# Shaping a minibinder against a LysM protein

The target was a LysM peptidoglycan-binding domain-containing protein from Eubacteriales, and the sequence used may be just one domain of it.

Target sequence: MRIIAKEFNNPSNRLEFSWLPTEIKDNGGNVMFASYNLLDRGEFVRPSGNDLRKISWDGRFPGEARKEEPYLVSDWEAPEDCDDLLRQWASKRKKVKLTIENTNINKFTCYINNYSSTYTGGFGDIEYSIEWIAYKSLSVNVTKRSKTVKKQTKRAKKDYKTHIVKSGDTLWGIAAKYLGKGTRWKEIYKLNKSTIEKAAKAQGFKSSHNGHWIWPKTTLKLPKK

The starting design was an 89-residue minibinder: PGDIELRHGRSVLRIRFRGPNRVRVYLNGRRIEKEEEVRMSENITVRLHEDGPISLTDKRRGPTLAIHRAMVETVEEAAEIIRAFLAQA

Structure prediction before any mutation:
Amino acid sequence: MRIIAKEFNNPSNRLEFSWLPTEIKDNGGNVMFASYNLLDRGEFVRPSGNDLRKISWDGRFPGEARKEEPYLVSDWEAPEDCDDLLRQWASKRKKVKLTIENTNINKFTCYINNYSSTYTGGFGDIEYSIEWIAYKSLSVNVTKRSKTVKKQTKRAKKDYKTHIVKSGDTLWGIAAKYLGKGTRWKEIYKLNKSTIEKAAKAQGFKSSHNGHWIWPKTTLKLPKK
Amino acid sequence: PGDIELRHGRSVLRIRFRGPNRVRVYLNGRRIEKEEEVRMSENITVRLHEDGPISLTDKRRGPTLAIHRAMVETVEEAAEIIRAFLAQA
Repeated sequence: MRIIAKEFNNPSNRLEFSWLPTEIKDNGGNVMFASYNLLDRGEFVRPSGNDLRKISWDGRFPGEARKEEPYLVSDWEAPEDCDDLLRQWASKRKKVKLTIENTNINKFTCYINNYSSTYTGGFGDIEYSIEWIAYKSLSVNVTKRSKTVKKQTKRAKKDYKTHIVKSGDTLWGIAAKYLGKGTRWKEIYKLNKSTIEKAAKAQGFKSSHNGHWIWPKTTLKLPKK
Repeated sequence: PGDIELRHGRSVLRIRFRGPNRVRVYLNGRRIEKEEEVRMSENITVRLHEDGPISLTDKRRGPTLAIHRAMVETVEEAAEIIRAFLAQA
């Protein structure tokens, strides 16, 4: 069984619980009922919505002395890092996707309702208690109009926007800023390979290491979004 | 699991990958926080970015290096790219 939590709007910000809890409590999500009384008919019961599902457990983040223990189900991570992430999610009210393998809890969208932790002596462990509470979205259907119509821009005709590399720029950072995803950094490299490698050689280097290194004042063509 | 240890002068840089955007970076045993920029030497700075990349910048108008776990196939590849950068600095 593995327990994985991913930040909803930034899934790379994630935690896998290496030391599994002994018990996981799964409460709520039941239909709530309202009672009504009528003068002539007595009490009636009707559905009135659902209570929010809550998932909770008590657990431990293993200290460094335990990082090689065979009962850890994932790679070890320092207890303070795990604690900090959960505290940030709780305080900033981050939406999270929680998965508990081999259960019906799969990509469960929730918030941290309660989180507390205590440092324990001996091995550097952090003991914690956590409660997750279901997120319910309000969905409104919006008729798509001009926003889905393709914009005709000069860039649609193979015109490239350009970017002049500044100190501190990286292909990943440029891709994130101008293409929306850092993972698209290779598209920039492939489009500009000759220019990037020439800049490296002009500075006395053998290569850019496939665009991992870029130099200031290099002019890059940017692919379309 | 994916630990890199690199020396440059008297500094020791250690990097541990825990996922595409989850990485821990230590300079001389101290953990570098997200969005923190730290001097590794007179001319080299190290930065851990909020969205996961690590960058090293040579302030003498040298290159900026980027490493994200998704940019390399292996941790050893990342180590070689950073080592080459430090050897040129």

The target's site combined helix residues, including Trp172 and Trp185, with loop stretches running from Ser167 to Thr170 and from Phe205 to Pro216. The binder met it mainly with its seventh strand, the following loop and its helix. Nothing was tested at the bench: every structure and every effect on binding came from a model.

Each round changed the best design so far, the incumbent, and was judged against it. Swaps always refer to the binder.

## Round 1: M71I

Against the target, M71I made for a far worse predicted binder. Met71, in a binder loop, had rested against the target's Trp172, Trp185 and His212. With isoleucine, the model could not place the binder reliably. A shorter side chain that branches near the backbone may lack methionine's reach among those rings. The starting design remained the incumbent.

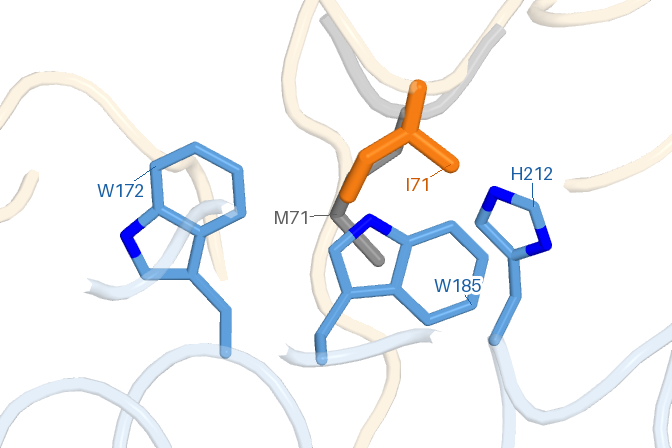
M71I overlaid on the earlier pose near Trp172, Trp185 and His212, with the old side chain gray, the new one orange and target residues blue. These views use one predicted model apiece and draw its polar contacts as dashes; the text counts only contacts that most of the models share.

## Round 2: N21D and Q88N

Per the model, N21D with Q88N probably enhanced recognition of the target. The binder's loop residue Asn21 had hydrogen-bonded to target Ser12, whereas Asp21 only grazed the target's Gln88. On the binder's helix, shortening its own Gln88 to asparagine kept contact with target Phe205 but gave up Trp213.

Elsewhere, binder Arg16 and Arg24 gained salt bridges to target Asp81 and Asp84, respectively. These may explain the improvement, though this round could not separate the swaps. Both were carried forward.

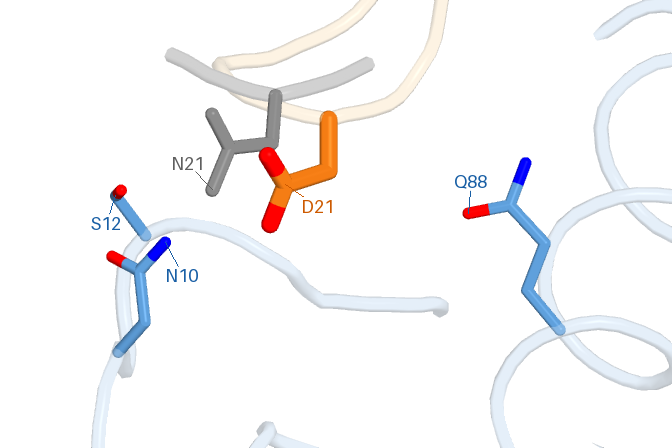
N21D beside the target's Asn10, Ser12 and Gln88.

## Round 3: D51L

The prediction for D51L was that binding went sharply down. The binder's loop residue Asp51 had hydrogen-bonded to target Trp172, while leucine merely brushed Trp172 and Ala176. Tryptophan is largely greasy, but its ring NH donates a hydrogen bond that leucine cannot accept. A new contact between binder Leu65 and target His212 apparently did not compensate, and Asp51 stayed.

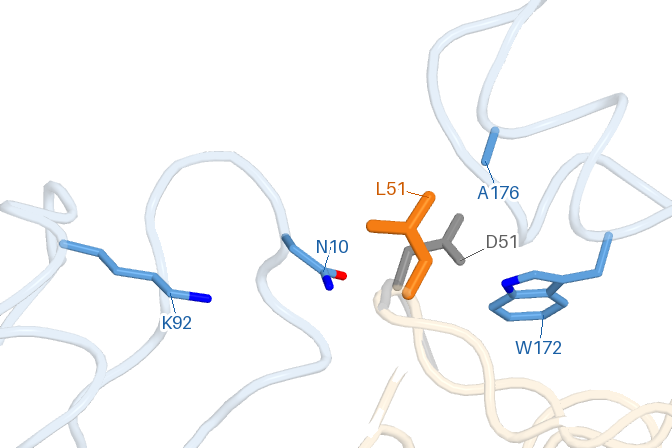
D51L with target Trp172, Ala176, Asn10 and Lys92.

## Round 4: F85I

For predicted binding, F85I was highly detrimental. Phe85, on the binder's helix, had lain against target Trp213, and the isoleucine variant had no trustworthy placement. The broad aromatic face probably supplied packing that a smaller, branched side chain could not. Phe85 was retained.

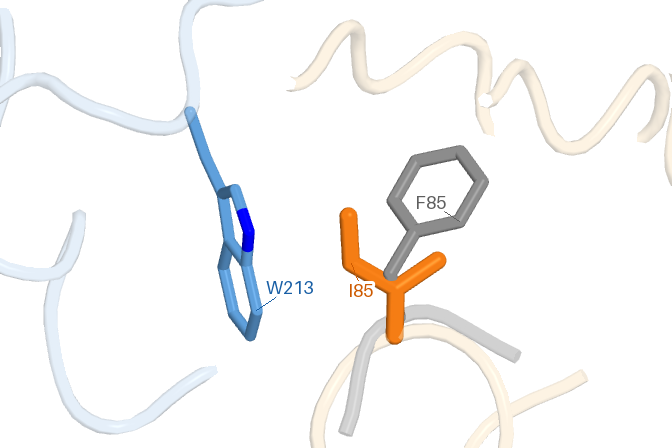
F85I next to target Trp213.

## Round 5: P53M

In the model, the P53M form performed better than the incumbent. Pro53, in the binder's sixth strand, had touched only target Trp172. Methionine kept that contact and extended to Thr170, which suggested that a long, flexible side chain filled space proline had left open. Although the salt bridge from binder Arg22 to target Glu77 disappeared, this design became the incumbent.

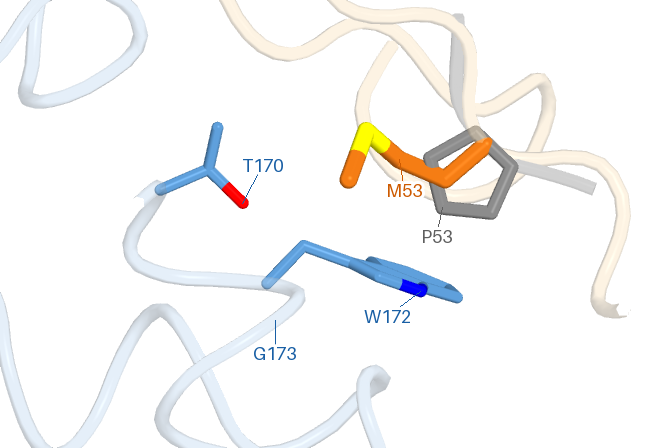
P53M among target Thr170, Trp172 and Gly173.

## Round 6: L65Y and I81M

After L65Y and I81M, the binder was predicted to bind much more loosely. In the seventh strand, Tyr65 touched target His212 and Trp213, as leucine had. On the helix, Met81 took over isoleucine's contact with His212. The unchanged partners did not explain the drop, though crowding by the bulkier tyrosine was one possibility. Neither swap was kept.

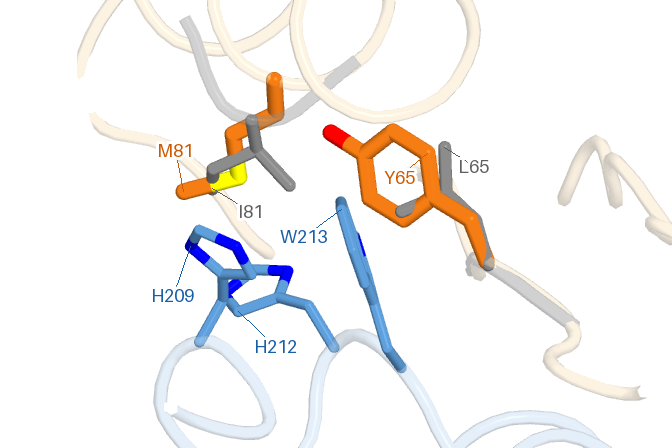
L65Y and I81M near target His209, His212 and Trp213.

## Round 7: P63I and M71F

Together, P63I and M71F made for a far worse binder in the model. Ile63, in the seventh strand, still met target Trp215, and Phe71 kept methionine's partners. The losses lay elsewhere: binder Thr64 no longer hydrogen-bonded to the backbone of target Gly168 or Ile214, and binder Met53 left Thr170. Either swap could have unsettled the fit, and both were discarded.

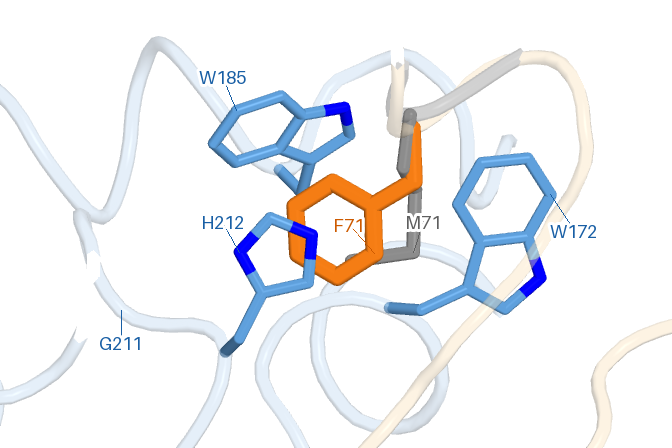
M71F near target Trp172, Trp185 and His212, with the old binder overlaid on the new pose.

## Round 8: N88Q

According to the model, N88Q probably left recognition of the target intact. Restoring glutamine on the binder's helix kept the contact with target Phe205 and recovered Trp213, to no clear benefit. Since either amide served, the gain in round 2 more likely came from N21D. The incumbent kept Asn88.

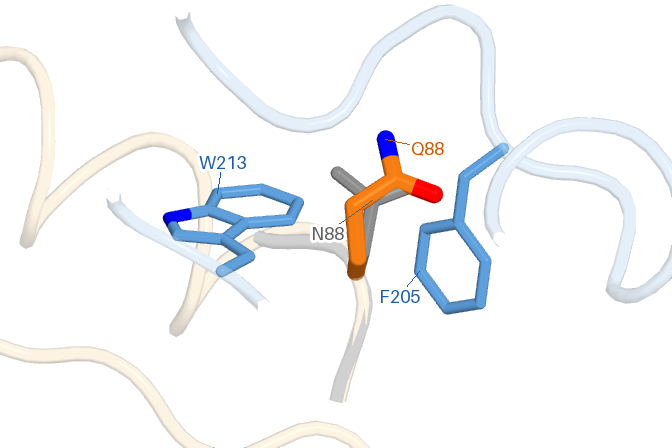
N88Q beside target Phe205 and Trp213, with the old binder overlaid on the new pose.

## Round 9: M71G

For M71G, computed binding was steeply down. With no side chain, Gly71 scarcely reached target Trp172, Trp185 and His212, and neighboring binder Ala70 lost its hold on Trp172. Glycine probably left a gap and loosened the loop. As with isoleucine, a residue lacking methionine's reach fared poorly, so Met71 stayed.

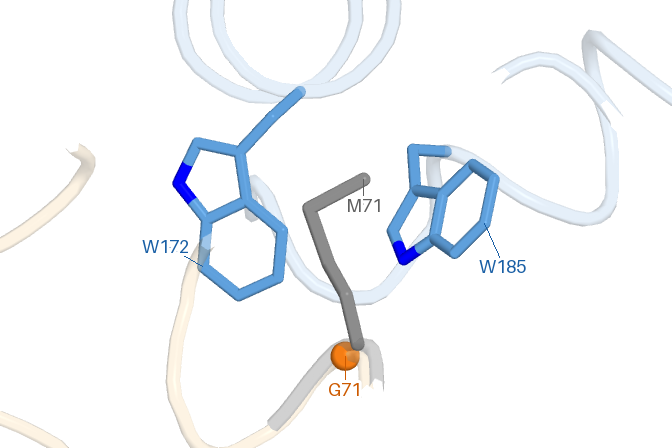
M71G near target Trp172 and Trp185, with the old binder overlaid on the new pose.

## Round 10: I81T and A84P

For binding to the target, I81T with A84P was predicted to be neutral. On the binder's helix, Thr81 preserved isoleucine's contact with target His212 and added a hydrogen bond, involving backbone, to Trp213. Pro84 kept alanine's contact with Trp213 and picked up His209. Binder Arg18 also formed a salt bridge with target Glu77.

Proline tends to strain a helix, which might have offset these additions. The incumbent held.

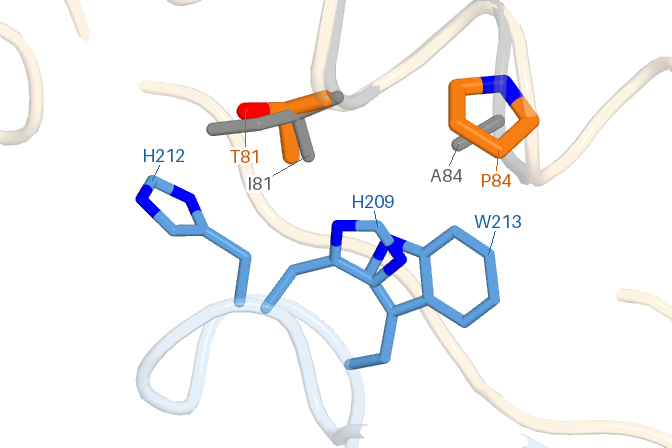
I81T and A84P near target His209, His212 and Trp213, with the old binder overlaid on the new pose.

## Round 11: M53V and I81F

The form carrying M53V and I81F performed far worse than the incumbent in the prediction. Val53 still touched target Trp172 but fell short of Thr170. Phe81 added target His209 to the existing His212 contact, and the binder shifted on the target. Lost reach at 53, extra bulk at 81 or both could have been responsible. Neither swap went forward.

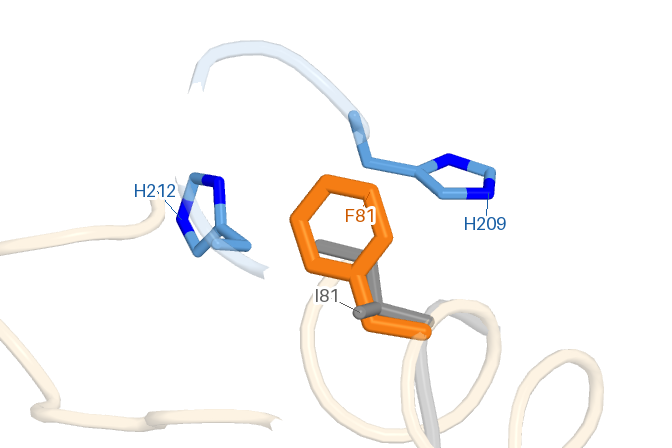
I81F beside target His209 and His212, with the old binder overlaid on the new pose.

## Round 12: L65A

After L65A, the binder likely bound tighter, according to the model. Leu65 had touched target His212 and Trp213, while alanine touched only Trp213. Losing a contact did not itself explain a gain, but a smaller side chain may have let the seventh strand settle more comfortably. That reading also fitted the poor showing of the Tyr65 pair in round 6. Ala65 joined the incumbent.

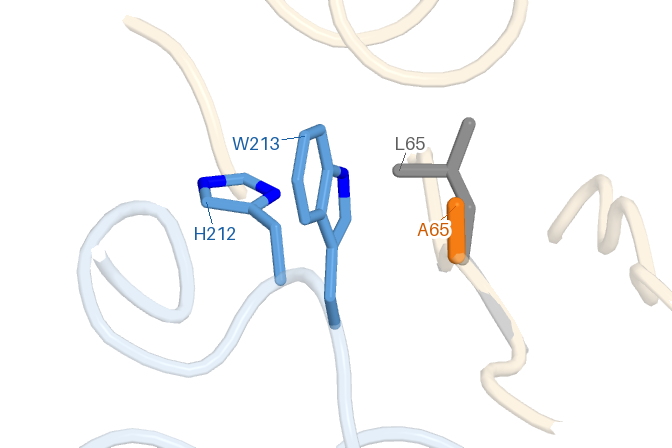
L65A beside target His212 and Trp213.

## Round 13: A66R

Against the target, A66R yielded a far worse predicted binder. Ala66, in the seventh strand, had nestled against target Thr170 while its backbone hydrogen-bonded to His212. With arginine, the model found no dependable binding arrangement. Such a close approach probably left no room for a long, charged side chain, and alanine stayed.

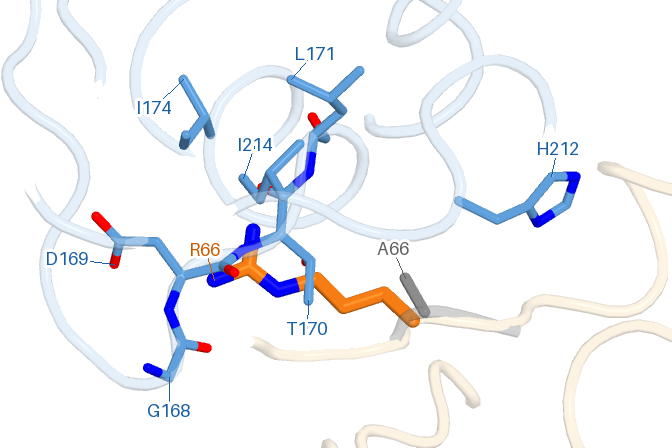
A66R overlaid on the earlier pose, among target residues including Thr170, Leu171, His212 and Ile214.

## Round 14: T64V

Per the model, T64V probably impaired recognition of the target severely. Valine resembles threonine in shape but has a methyl in place of the hydroxyl. It preserved the strand's backbone pairing with target Ile214 and its packing against Gly168, but lost the hydrogen bond to Gly168's backbone and the contact with Asp169. That pointed to the hydroxyl as the important feature, and Thr64 was retained.

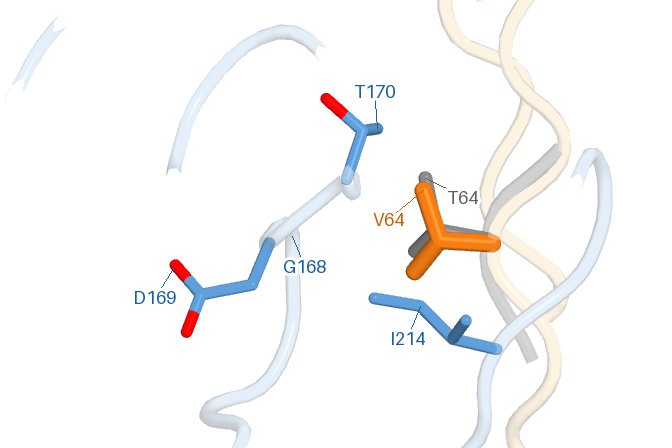
T64V near target Gly168, Asp169 and Ile214, with the old binder overlaid on the new pose.

## Round 15: A84G

The model's call for A84G was that binding stayed flat. Removing this methyl from the binder's helix left only a glancing contact with target Trp213. Meanwhile, binder Ile81 gained contact with target His209 and a hydrogen bond, involving backbone, to Trp213. Together with round 10, this suggested that position 84 was forgiving. The incumbent kept alanine.

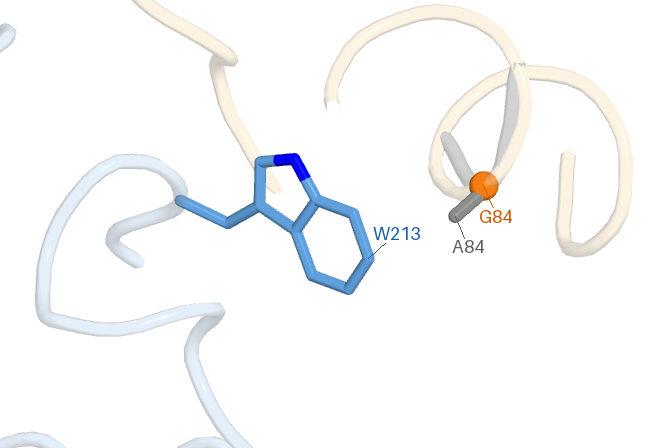
A84G next to target Trp213, with the old binder overlaid on the new pose.

## Round 16: P63I and N88Q

For modelled binding, P63I with N88Q was detrimental. Ile63 kept proline's contacts with target Phe205 and Trp215, and Gln88 still met Phe205. However, binder Thr64 again lost its hydrogen bonds to Gly168 and Ile214, and binder Ala84 came away from Trp213.

N88Q alone had been neutral in an earlier incumbent, and the same Thr64 losses had accompanied P63I in round 7. Proline's rigid ring therefore probably helped position its neighbor. Both swaps were dropped.

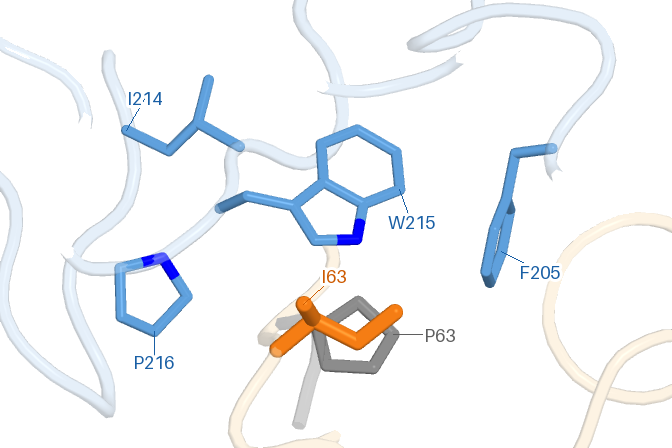
P63I near target Phe205, Ile214, Trp215 and Pro216, with the old binder overlaid on the new pose.

## Round 17: G62D and M71Q

With G62D and M71Q, the design was predicted to perform far worse than the incumbent. In the seventh strand, Gly62 had hardly met the target, whereas aspartate hydrogen-bonded to Ser167 and leaned on Pro216. Gln71 kept methionine's partners, so the contacts alone did not account for the decline. A polar amide may have suited those aromatic surroundings poorly, or the strand may have needed glycine's flexibility. Neither swap was adopted.

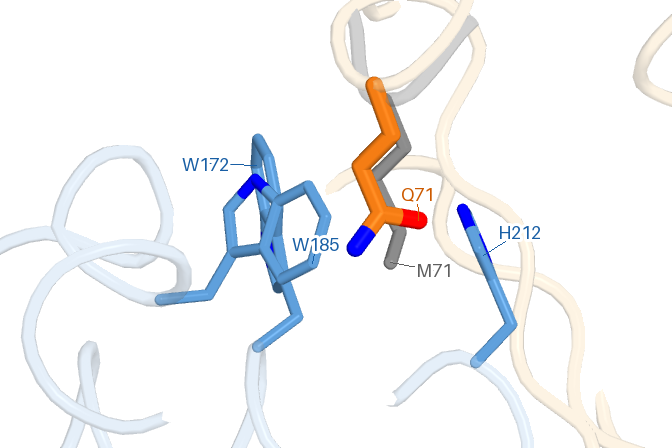
M71Q among target Trp172, Trp185 and His212, with the old binder overlaid on the new pose.

## What this target wants from a binder

The best design was the incumbent from round 12, carrying N21D, P53M, L65A and Q88N. It was predicted to bind far better than the start, with a confidently modelled interface.

Final sequence: PGDIELRHGRSVLRIRFRGPDRVRVYLNGRRIEKEEEVRMSENITVRLHEDGMISLTDKRRGPTAAIHRAMVETVEEAAEIIRAFLANA

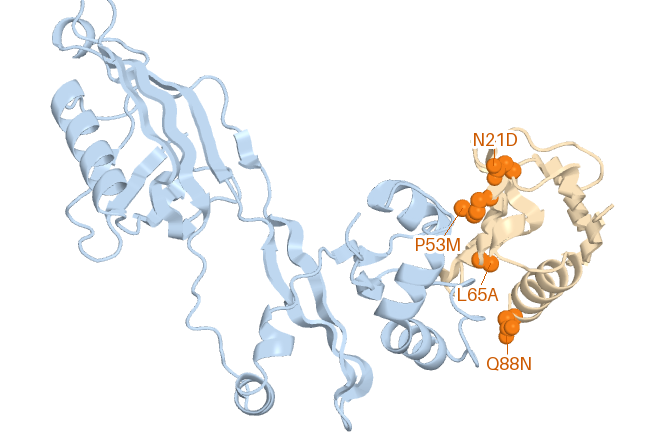
The final complex, with the target pale blue, the binder pale orange and side chains that differ from the start as orange spheres.

The predictions favored a binder strand lying close against the target's loops, with backbone hydrogen bonds from positions 64 and 66 to target Ile214 and His212. That strand did best with rigid proline at 63, threonine's hydroxyl at 64 and small alanines at 65 and 66.

Around target Trp172, they favored a hydrogen-bond acceptor at binder position 51 and long, flexible methionines at 53 and 71. Every design that replaced Met71 fared far worse, although only isoleucine and glycine were tried alone. On the binder's helix, aromatic Phe85 was preferred against target Trp213, while 84 and 88 were more tolerant. Away from this core, aspartate at 21 probably helped.

The changes to avoid, by these predictions, were replacing Asp51 or Thr64 with purely greasy residues, shrinking Met71 or Phe85, and adding bulk at 66. Larger residues at 65 and 81 were also suspect, though they appeared only in paired swaps. Extra contacts alone did not make a better predicted binder.